# Designing an antibody Fv against a periplasmic or secreted lipoprotein

Our target is a periplasmic or secreted lipoprotein, or possibly one domain of it: MTKVPTLPYTKIVRALQRDGWTIVRQTGSHIRLQKHIGTEVLKLIVPAHRPVKRSTLAHILEQARLSPDRFLELL

Our starting Fv, with its heavy (H:) and light (L:) chains each numbered sequentially, is: VH: QVQLVQSGSELKKPGASVKVSCKASGYTFTDHKINWVRQAPGQGLEWMGWINTDLGITTYAQGFTGRFVFSLDTSVSTAYLQISSLKAEDTAVYYCAREKKIRGPGGQYYSVLDVWGQGTTVTVSS VL: DIQMTQSPSTLSASVGDRVTITCRASQSIYDLLAWYQQKPGKAPKLLIYKATSLQSGVPSRFSGSGSGTEFTLTISSLQPDDFATYYCQQYDESPYTFGQGTKLEIK

Here is the predicted structure of the unmutated complex.
């Protein structure tokens, strides 16, 4: 099982963008992203904190349908 | 202009250690992962893993999770491969190679190896 | 692990010939395949990525085709500089495995 590190939100957002997510809005403490998969639109919120807790990152990756291994490749 | 230059050939006895260096120039070292690839004499290429040059995070292929250690010195734009407890079967040419990110369908990114070092021959013999 | 199988293992050809090298994946890798050229005593050189995209500086006589599980590297008119060993590599999922290589020799 691959562990995800503690990371600044900017690294997380960049990896998500490299997975095809687009920033649609930032409201100070939150960054909203979307990803289109065919006709489906996935939505995600990343807290704009330094650093993002490992448990929060794990939850974000689950919502993103992104494996920890793939996420580390995109960093 | 983009270049990876590796340290010279090594002749070692079983049980010794070796540290191969891979110095990058012509680009921002921390923007690209460094991969390591092994080629035993007369054999094909074998992917060993990568190191994230920004974060220091490593991934090793299954056969390389023990005696093989990737490391960095970002102050001199250099990646290292250290092999401990050398065995005759470690005799090979070891390459470092730079990741190039390729944008795929749906905006997803993938990686190929666009720039390679010249290789370092490690020979392990009694 | 995704197995990559090249054929043939060795190919003999003459300057001017059209040659074809095949790479087969044990599962679909979509178009996530690269081709490399390696001359004796030298490092591999990237030729093609995304199955069909030519790397900068690579002569147009090189082309790639295929998707899914079956891929082909074609050299339309062999030059003396093309005698080398060729490797495919999948980069769909770790470990990023190479084919065993195809040695292209002068006939």
């Amino acid at each position: 099982m691959t562990k995800v590190p503690t990371l600044p939100y900017t690294k997380i957002v960049r990896a998500l963008q490299r997975d095809g997510w687009t920033i649609v809005r930032q409201t100070g403490s939150h960054i909203r992203l979307q990803k289109h998969i065919g006709t489906e639109v996935l939505k995600l919120i990343v807290p704009a904190h330094r650093p993002v807790k490992r448990s929060t990152l794990a939850h974000i990756l689950e919502q993103a349908r992104l494996s920890p291994d793939r996420f580390l490749e995109l960093l | 202009q983009v270049q990876l230059v590796q340290s010279g050939s090594e002749l070692k006895k079983p049980g010794a250690s070796v540290k191969v260096s891979c110095k990058a120039s012509g680009y921002t070292f921390t923007d690209h992962k460094i991969n390591w690839v092994r080629q035993a004499p007369g054999q094909g290429l074998e992917w060993m893993g990568w190191i994230n040059t920004d974060l220091g995070i490593t991934t090793y292929a299954q056969g390389f999770t023990g005696r093989f250690v990737f490391s960095l010195d970002t102050s001199v734009s250099t990646a290292y491969l250290q092999i401990s407890s050398l065995k005759a079967e470690d005799t090979a040419v070891y390459y470092c190679a730079r990741e190039k990110k390729i944008r795929g369908p749906g905006g997803q990114y993938y990686s190929v190896l666009d720039v390679w070092g010249q290789g370092t021959t490690v020979t392990v013999s009694s | 692990d995704i197995q990559m199988t090249q054929s043939p293992s060795t190919l003999s050809a003459s300057v001017g010939d059209r040659v074809t090298i095949t790479c087969r994946a044990s599962q679909s890798i979509y178009d996530l395949l690269a081709w490399y050229q390696q001359k004796p005593g030298k490092a591999p050189k990237l030729l093609i990525y995304k199955a069909t995209s030519l790397q900068s500086g690579v002569p147009s006589r090189f082309s790639g085709s295929g998707s899914g599980t079956e891929f082909t590297l074609t050299i339309s008119s062999l030059q003396p500089d093309d005698f080398a060993t060729y490797y495919c590599q999948q980069y769909d999922e770790s470990p990023y495995t190479f084919g065993q290589g195809t040695k292209l020799e002068i006939k």

Every structure and change in binding we discuss is a computer prediction, not a laboratory measurement.

## 1. H:Q108L/H:Y110H/L:Y96E

We begin with three swaps, H:Q108L/H:Y110H/L:Y96E, and the variant ranks far worse than the starting design, which stays as our template.

In the template, H:Q108 and H:Y110, both in CDR-H3, rest against target D19 and R70 respectively. L:Y96, in CDR-L3, makes a hydrogen bond to target E73. The variant has no reliable modelled pose, so we can't read its contacts. A glutamate facing E73 could replace a hydrogen bond with repulsion, but any of the three swaps might be responsible.

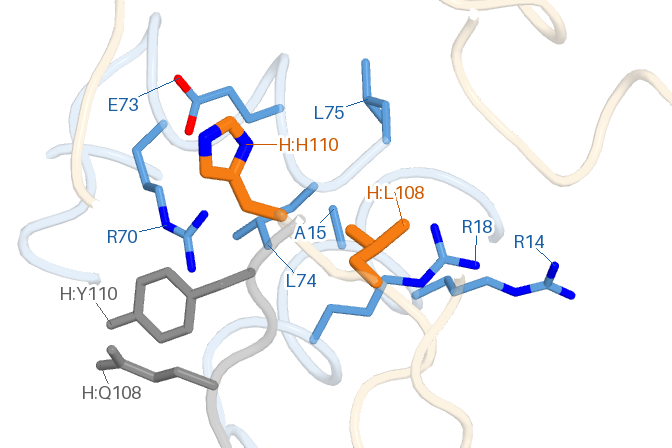
H:Q108L/H:Y110H overlaid on the template's pose near target R18, R70 and E73, with old side chains in gray, new ones in orange and target residues in blue. Each close-up shows one of several predicted models, with close polar atoms joined by dashes; the text counts only contacts that most of the models share.

## 2. H:Y110L

Now take H:Y110L on its own. Predicted affinity decreases sharply, and we keep the template.

The tyrosine lies against target R70, while with leucine the complex can't be modelled with confidence. An aromatic ring offers a broad, flat face to an arginine side chain and can interact favorably with its positive charge. Leucine keeps the hydrophobicity but gives up that face, which is a plausible reason for the drop.

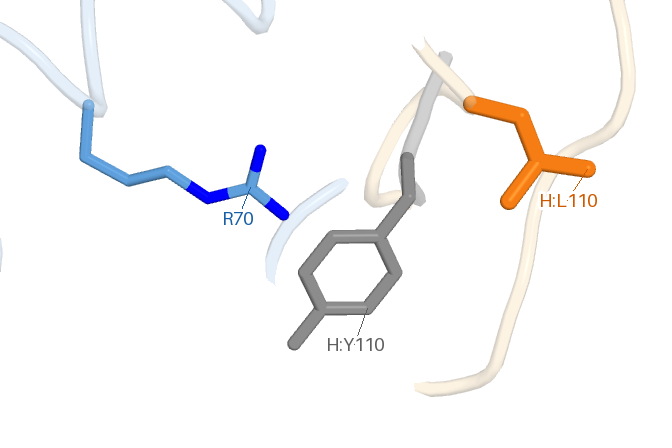
H:Y110L superimposed on the template's pose, beside target R70.

## 3. H:L55W/H:Q108R

The pair H:L55W/H:Q108R is predicted to destabilize the complex severely, so neither swap is retained.

H:L55, in CDR-H2, makes hydrophobic contact with target L7 and L75, and tryptophan may be too large for that space. At H:108, arginine might seem a natural partner for target D19, but the target's R18 and R70 are also in the neighborhood. No dependable pose emerges, and we can't separate the two effects.

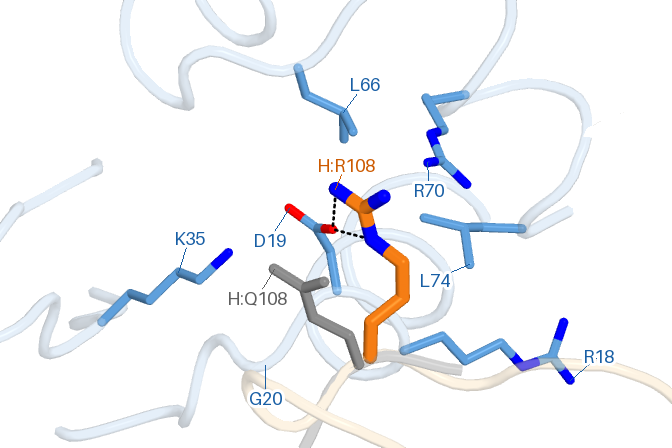
H:Q108R with target residues including R18, D19, K35 and R70.

## 4. H:Q108N

Next comes a conservative swap, H:Q108N, which ranks far lower than the template and is set aside.

Asparagine keeps the amide and shortens the side chain by one methylene group. Glutamine reaches target D19, whereas the asparagine variant has no trustworthy pose. We might infer that reach matters here, or that the loop's shape is sensitive to this residue. Similar chemistry does not guarantee a similar fit.

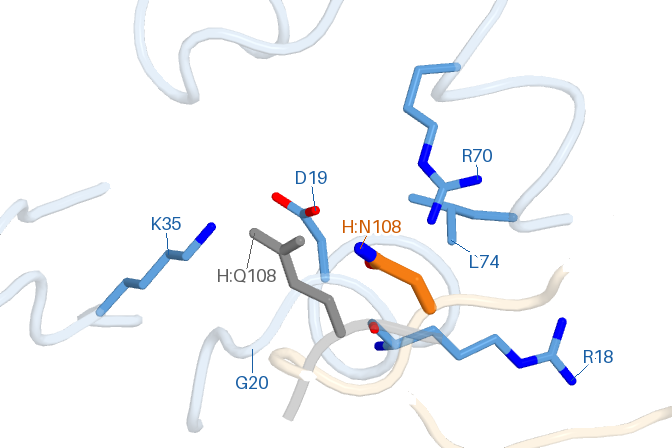
H:Q108N with target R18, D19, G20 and R70 among the residues drawn.

## 5. H:I57Y

With H:I57Y, in CDR-H2, predicted affinity decreases steeply. The template is unchanged.

The isoleucine sits against target L72, a simple pairing of hydrophobic side chains. Tyrosine brings both a ring and a polar hydroxyl, and that hydroxyl could be costly if it is buried without a partner. This is only a guess, because the variant's placement on the target is uncertain.

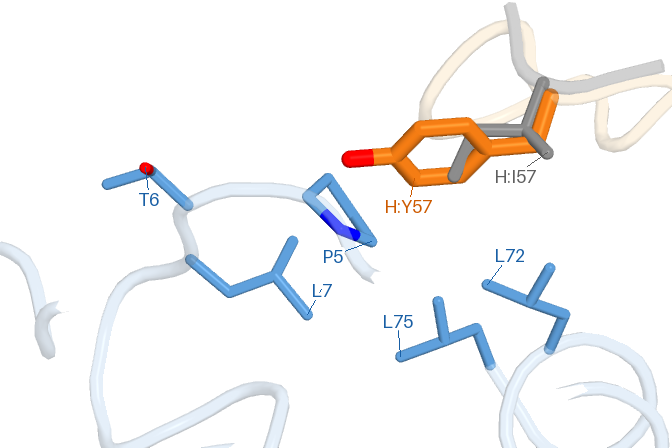
H:I57Y laid over the template's pose, near target P5, L7, L72 and L75.

## 6. H:I57M/H:G107L

When we combine H:I57M/H:G107L, the design ranks much worse, and both swaps are dropped.

Methionine replaces the branched isoleucine at target L72 with a more flexible chain. H:G107, in CDR-H3, only grazes target Q17, R18 and G20. Leucine there could crowd the target or prevent a backbone turn that glycine allows. Without a credible pose or a separate test, we can't assign the loss to either swap.

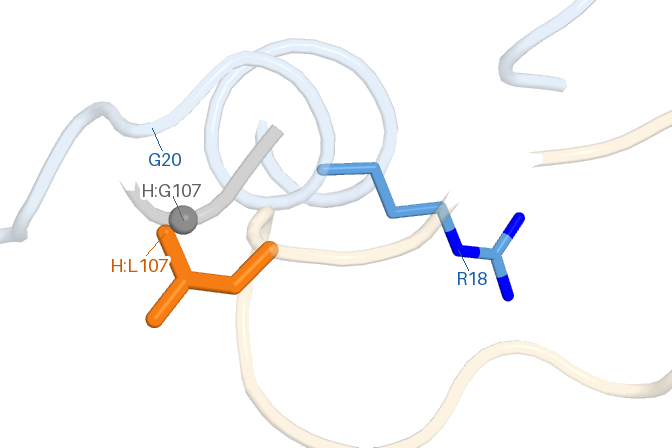
H:G107L placed on the template's pose, next to target R18 and G20.

## 7. H:Q108Y

We return to CDR-H3 with H:Q108Y. It is predicted to destabilize the complex greatly, and the template stands.

Once again the contact with target D19 gives way to an uncertain pose. Both a shorter amide and a larger aromatic residue have now ranked far lower as single swaps. The simplest inference is that this site suits glutamine's particular combination of length, flexibility and polarity.

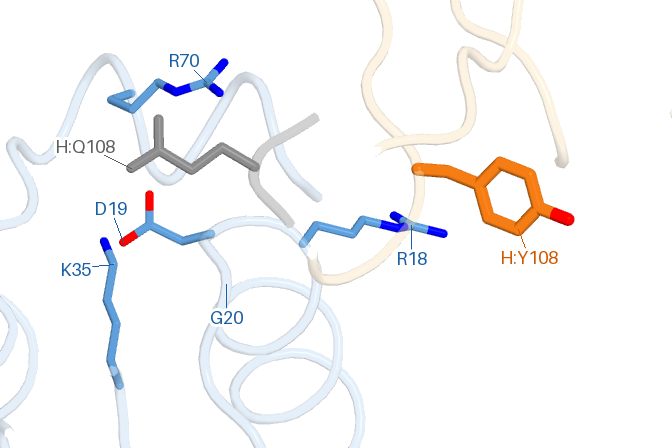
H:Q108Y with target residues including R18, D19, G20 and R70.

## 8. H:K101F/H:G106S/L:L32I

Here we make H:K101F/H:G106S/L:L32I. The variant ranks better, and it becomes the template with all three swaps.

H:K101, in CDR-H3, lies against target R18, putting two positive charges close together. Phenylalanine keeps the contact with R18, removes the like charge and also reaches target L74. Nearby, H:G106 only brushes target G20, and serine has no lasting target contact. In CDR-L1, neither L:L32 nor its replacement has one.

The phenylalanine is the most plausible source of the gain, since its ring suits both an arginine and a leucine. But the swaps arrive together, so that remains an inference.

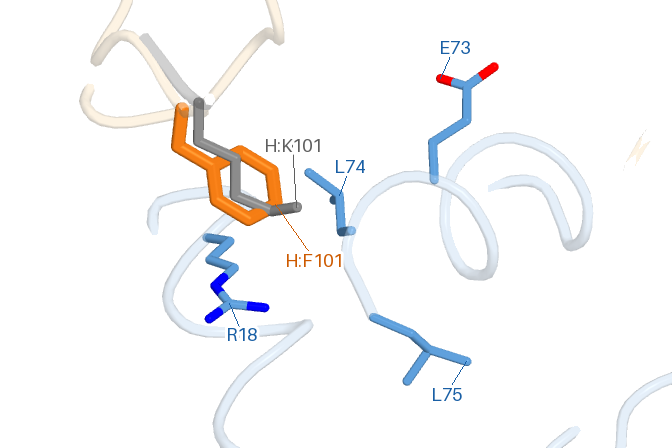
H:K101F with target R18, E73, L74 and L75.

## 9. H:E99G

With the single swap H:E99G, predicted affinity increases, and this variant is our new template.

The position is near the base of CDR-H3, and neither glutamate nor glycine has a steady contact with the target. The difference appears elsewhere, as H:L55 now also rests against target K11. Removing a charged side chain may let the loops settle differently, but the contacts don't establish why the ranking rises.

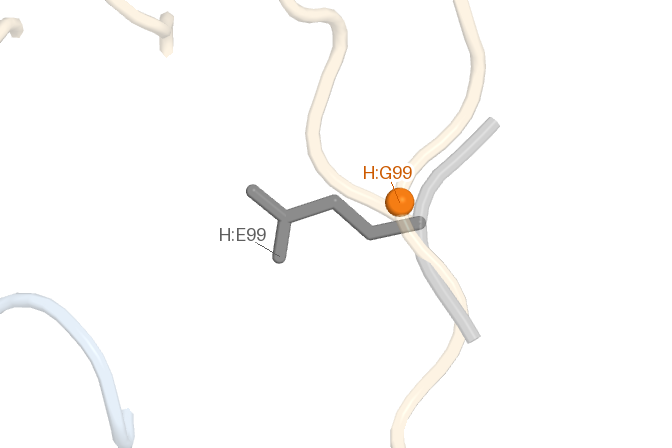
H:E99G, with no target residue close enough to be drawn.

## 10. H:I57P/H:Y109L/H:Y110L

The combination H:I57P/H:Y109L/H:Y110L ranks far lower, so we carry none of it forward.

In the template, H:Y109 lies against target R18, shares a backbone-to-backbone hydrogen bond with it, and uses its backbone to bond to R70. H:Y110 also leans on R70, and H:I57 meets L72. The variant removes both rings, constrains CDR-H2 with proline and yields no reliable pose. H:Y110L already caused a large drop on the starting design, so we learn little about the other two swaps.

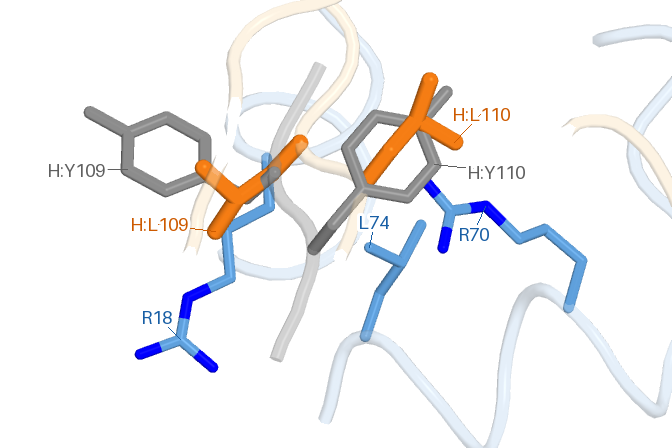
H:Y109L/H:Y110L with target R18, R70 and L74.

## 11. H:T53P

Now consider H:T53P, which leaves the ranking about the same. We keep the template and its threonine.

This CDR-H2 position lies between H:N52, which hydrogen-bonds to the backbone of target L75, and H:D54, which forms a salt bridge with target K11. Neither threonine nor proline makes a lasting target contact itself. The loop apparently accommodates proline here without benefiting from it.

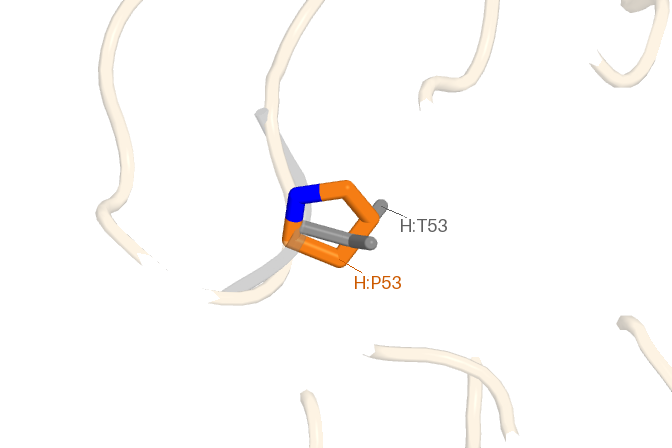
H:T53P, with no target residue near enough to appear.

## 12. H:D54F/L:S94A/L:Y96G

Together, H:D54F/L:S94A/L:Y96G are predicted to destabilize the complex substantially, and the template remains.

Phenylalanine at H:54 still touches target K11 but cannot form the aspartate's salt bridge. Glycine at L:96 gives up the hydrogen bond to target E73, while L:94 only skims E73 as either serine or alanine. Elsewhere, H:I57 picks up target P5 and H:L55 loses K11. The missing polar interactions are the likely cost, though we can't say how it divides between them.

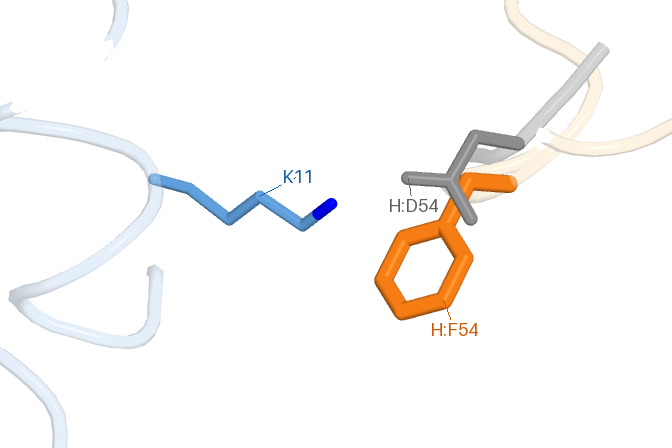
H:D54F beside target K11.

## 13. L:D92L/L:E93K

We move to CDR-L3 for L:D92L/L:E93K. This pair ranks higher, and both swaps enter the template.

Neither original residue has a steady target contact. Afterward, the leucine just grazes target E73 and the lysine still makes none, so direct contacts explain little. Notice the charges, though: two acidic residues leave and a basic one arrives in the loop that faces E73. A more favorable electrostatic environment is a reasonable inference for the pair.

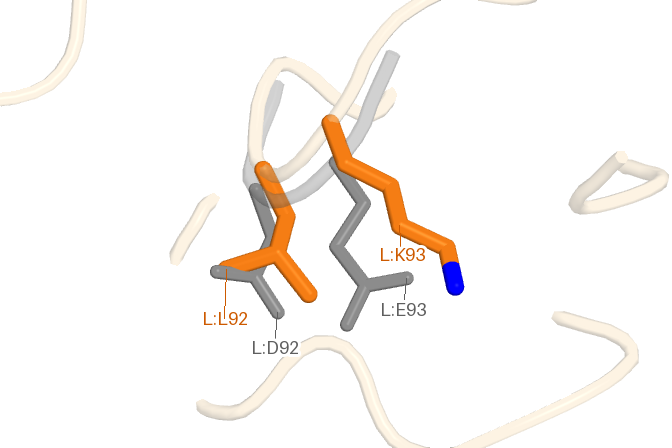
L:D92L/L:E93K, with no target residue within drawing range.

## 14. H:I57F

With H:I57F, predicted affinity is essentially unchanged, and we stay with isoleucine.

Phenylalanine keeps the contact with target L72 and extends to P5 and L75, so touching more of the target doesn't necessarily raise the ranking. It also shows that a ring can fit here. That points to the hydroxyl as tyrosine's problem in trial 5, although the template has changed since then and the comparison is imperfect.

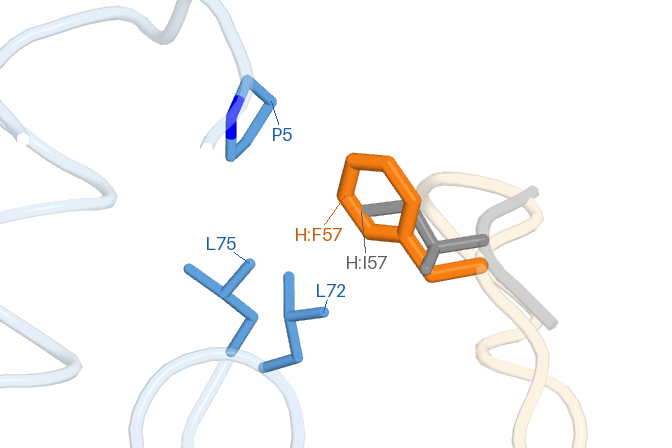
H:I57F with target P5, L72 and L75.

## 15. H:N52S/H:F101I/H:Y110Q

The variant H:N52S/H:F101I/H:Y110Q ranks far worse, and we leave the template as it is.

None of the new side chains holds a steady target contact. H:52 loses its hydrogen bond to the backbone of target L75, H:101 loses R18 and L74, and H:110 loses R70.

The effects also spread. H:L55 leaves target L7, H:I57 leaves L72, and H:Q108 loses a hydrogen bond it makes to D19 in the template. H:Q108 instead meets R18 and bonds to R70 through its backbone, while H:D54 gains a salt bridge with target R14. This looks like a shifted interface whose new contacts don't make up for the old ones, and we can't attribute it to one swap.

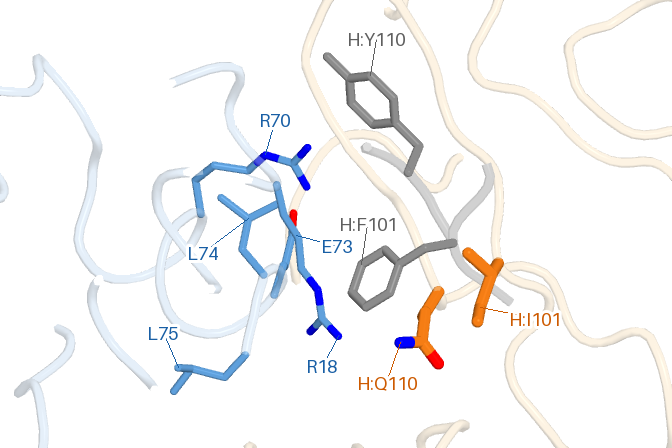
H:F101I/H:Y110Q with target residues including R18, R70 and L74.

## 16. H:K33T/H:Y110H

For H:K33T/H:Y110H, predicted affinity decreases by a wide margin, and neither swap is kept.

H:K33, in CDR-H1, lies against target E73 and hydrogen-bonds to the backbone of E73 and L75. The shorter threonine maintains none of this. Histidine at H:110 exchanges the tyrosine's packing on R70 for a hydrogen bond, and H:L55 loses target K11. Losing the lysine's reach is probably costly, but the histidine may contribute too.

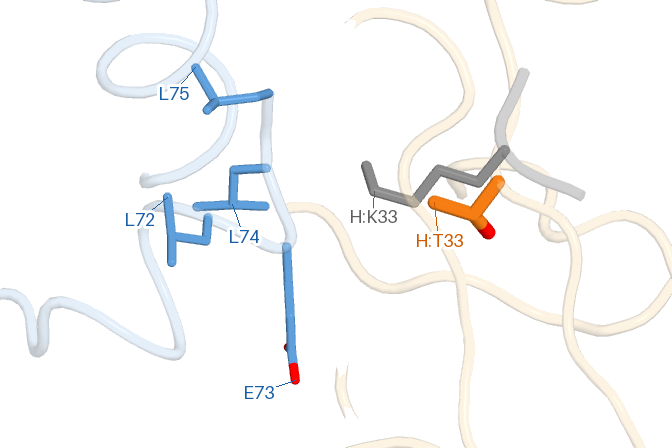
H:K33T with target L72, E73, L74 and L75.

## 17. H:K33Y

On its own, H:K33Y ranks lower than the template, so the lysine stays.

Tyrosine retains the hydrogen bonds to the backbone of target E73 and L75, adds one to the backbone of L72, and lies against both E73 and L75. Those contacts alone don't explain a decline. What tyrosine lacks, as threonine does, is a positive charge. Beside acidic E73 and the end of the modelled target chain, that charge may matter more than extra contact.

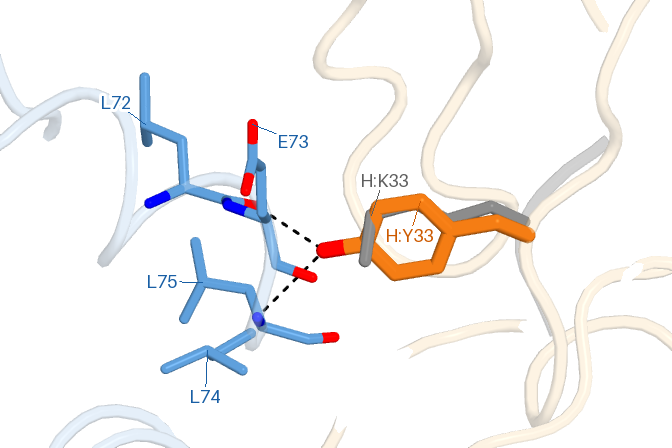
H:K33Y with target L72, E73, L74 and L75.

## What this target wants from a binder

The best design is the template from trial 13. It carries H:E99G/H:K101F/H:G106S/L:L32I/L:D92L/L:E93K, ranks far better than the start and has a confidently predicted interface.

Its sequence is: VH: QVQLVQSGSELKKPGASVKVSCKASGYTFTDHKINWVRQAPGQGLEWMGWINTDLGITTYAQGFTGRFVFSLDTSVSTAYLQISSLKAEDTAVYYCARGKFIRGPSGQYYSVLDVWGQGTTVTVSS VL: DIQMTQSPSTLSASVGDRVTITCRASQSIYDILAWYQQKPGKAPKLLIYKATSLQSGVPSRFSGSGSGTEFTLTISSLQPDDFATYYCQQYLKSPYTFGQGTKLEIK

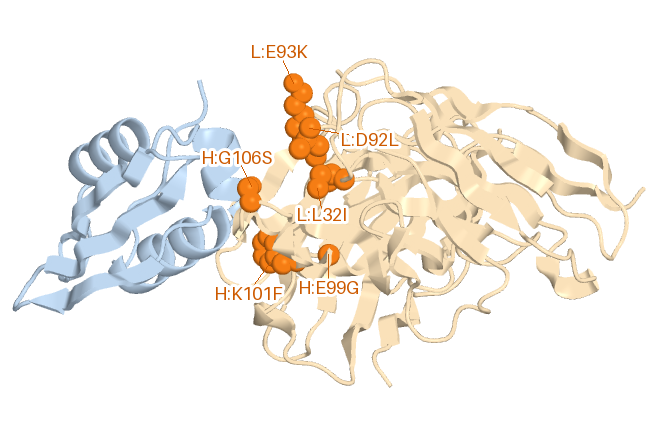
The whole final complex, with the target in pale blue, the binder in pale orange and the side chains that differ from the start as orange spheres.

Around target L72 to L75, the predictions favor a long, positive side chain at H:33, with hydrogen-bond donors at H:N52 and L:Y96 for the L75 backbone and E73. Hydrophobic residues complete this patch. H:W50, which we never vary, covers L72 and E73, H:L55 meets L7, K11 and L75, and H:57 accepts isoleucine or phenylalanine against L72. At the edge, H:D54 supplies a negative partner for target K11.

Facing target R18 and R70, the predictions favor aromatic rings at H:F101, H:Y109 and H:Y110, with H:Q108 hydrogen-bonding to D19. Single swaps support H:K33, H:Q108 and H:Y110 directly, while the case for most other positions rests on contacts and combined swaps.

They also suggest avoiding positive charge next to R18, acidic residues in CDR-L3 near E73, glutamate at H:99 and tyrosine at H:57. Overall, the higher-ranking designs keep the existing hydrogen bonds and aromatic contacts while shedding charges that appear poorly placed.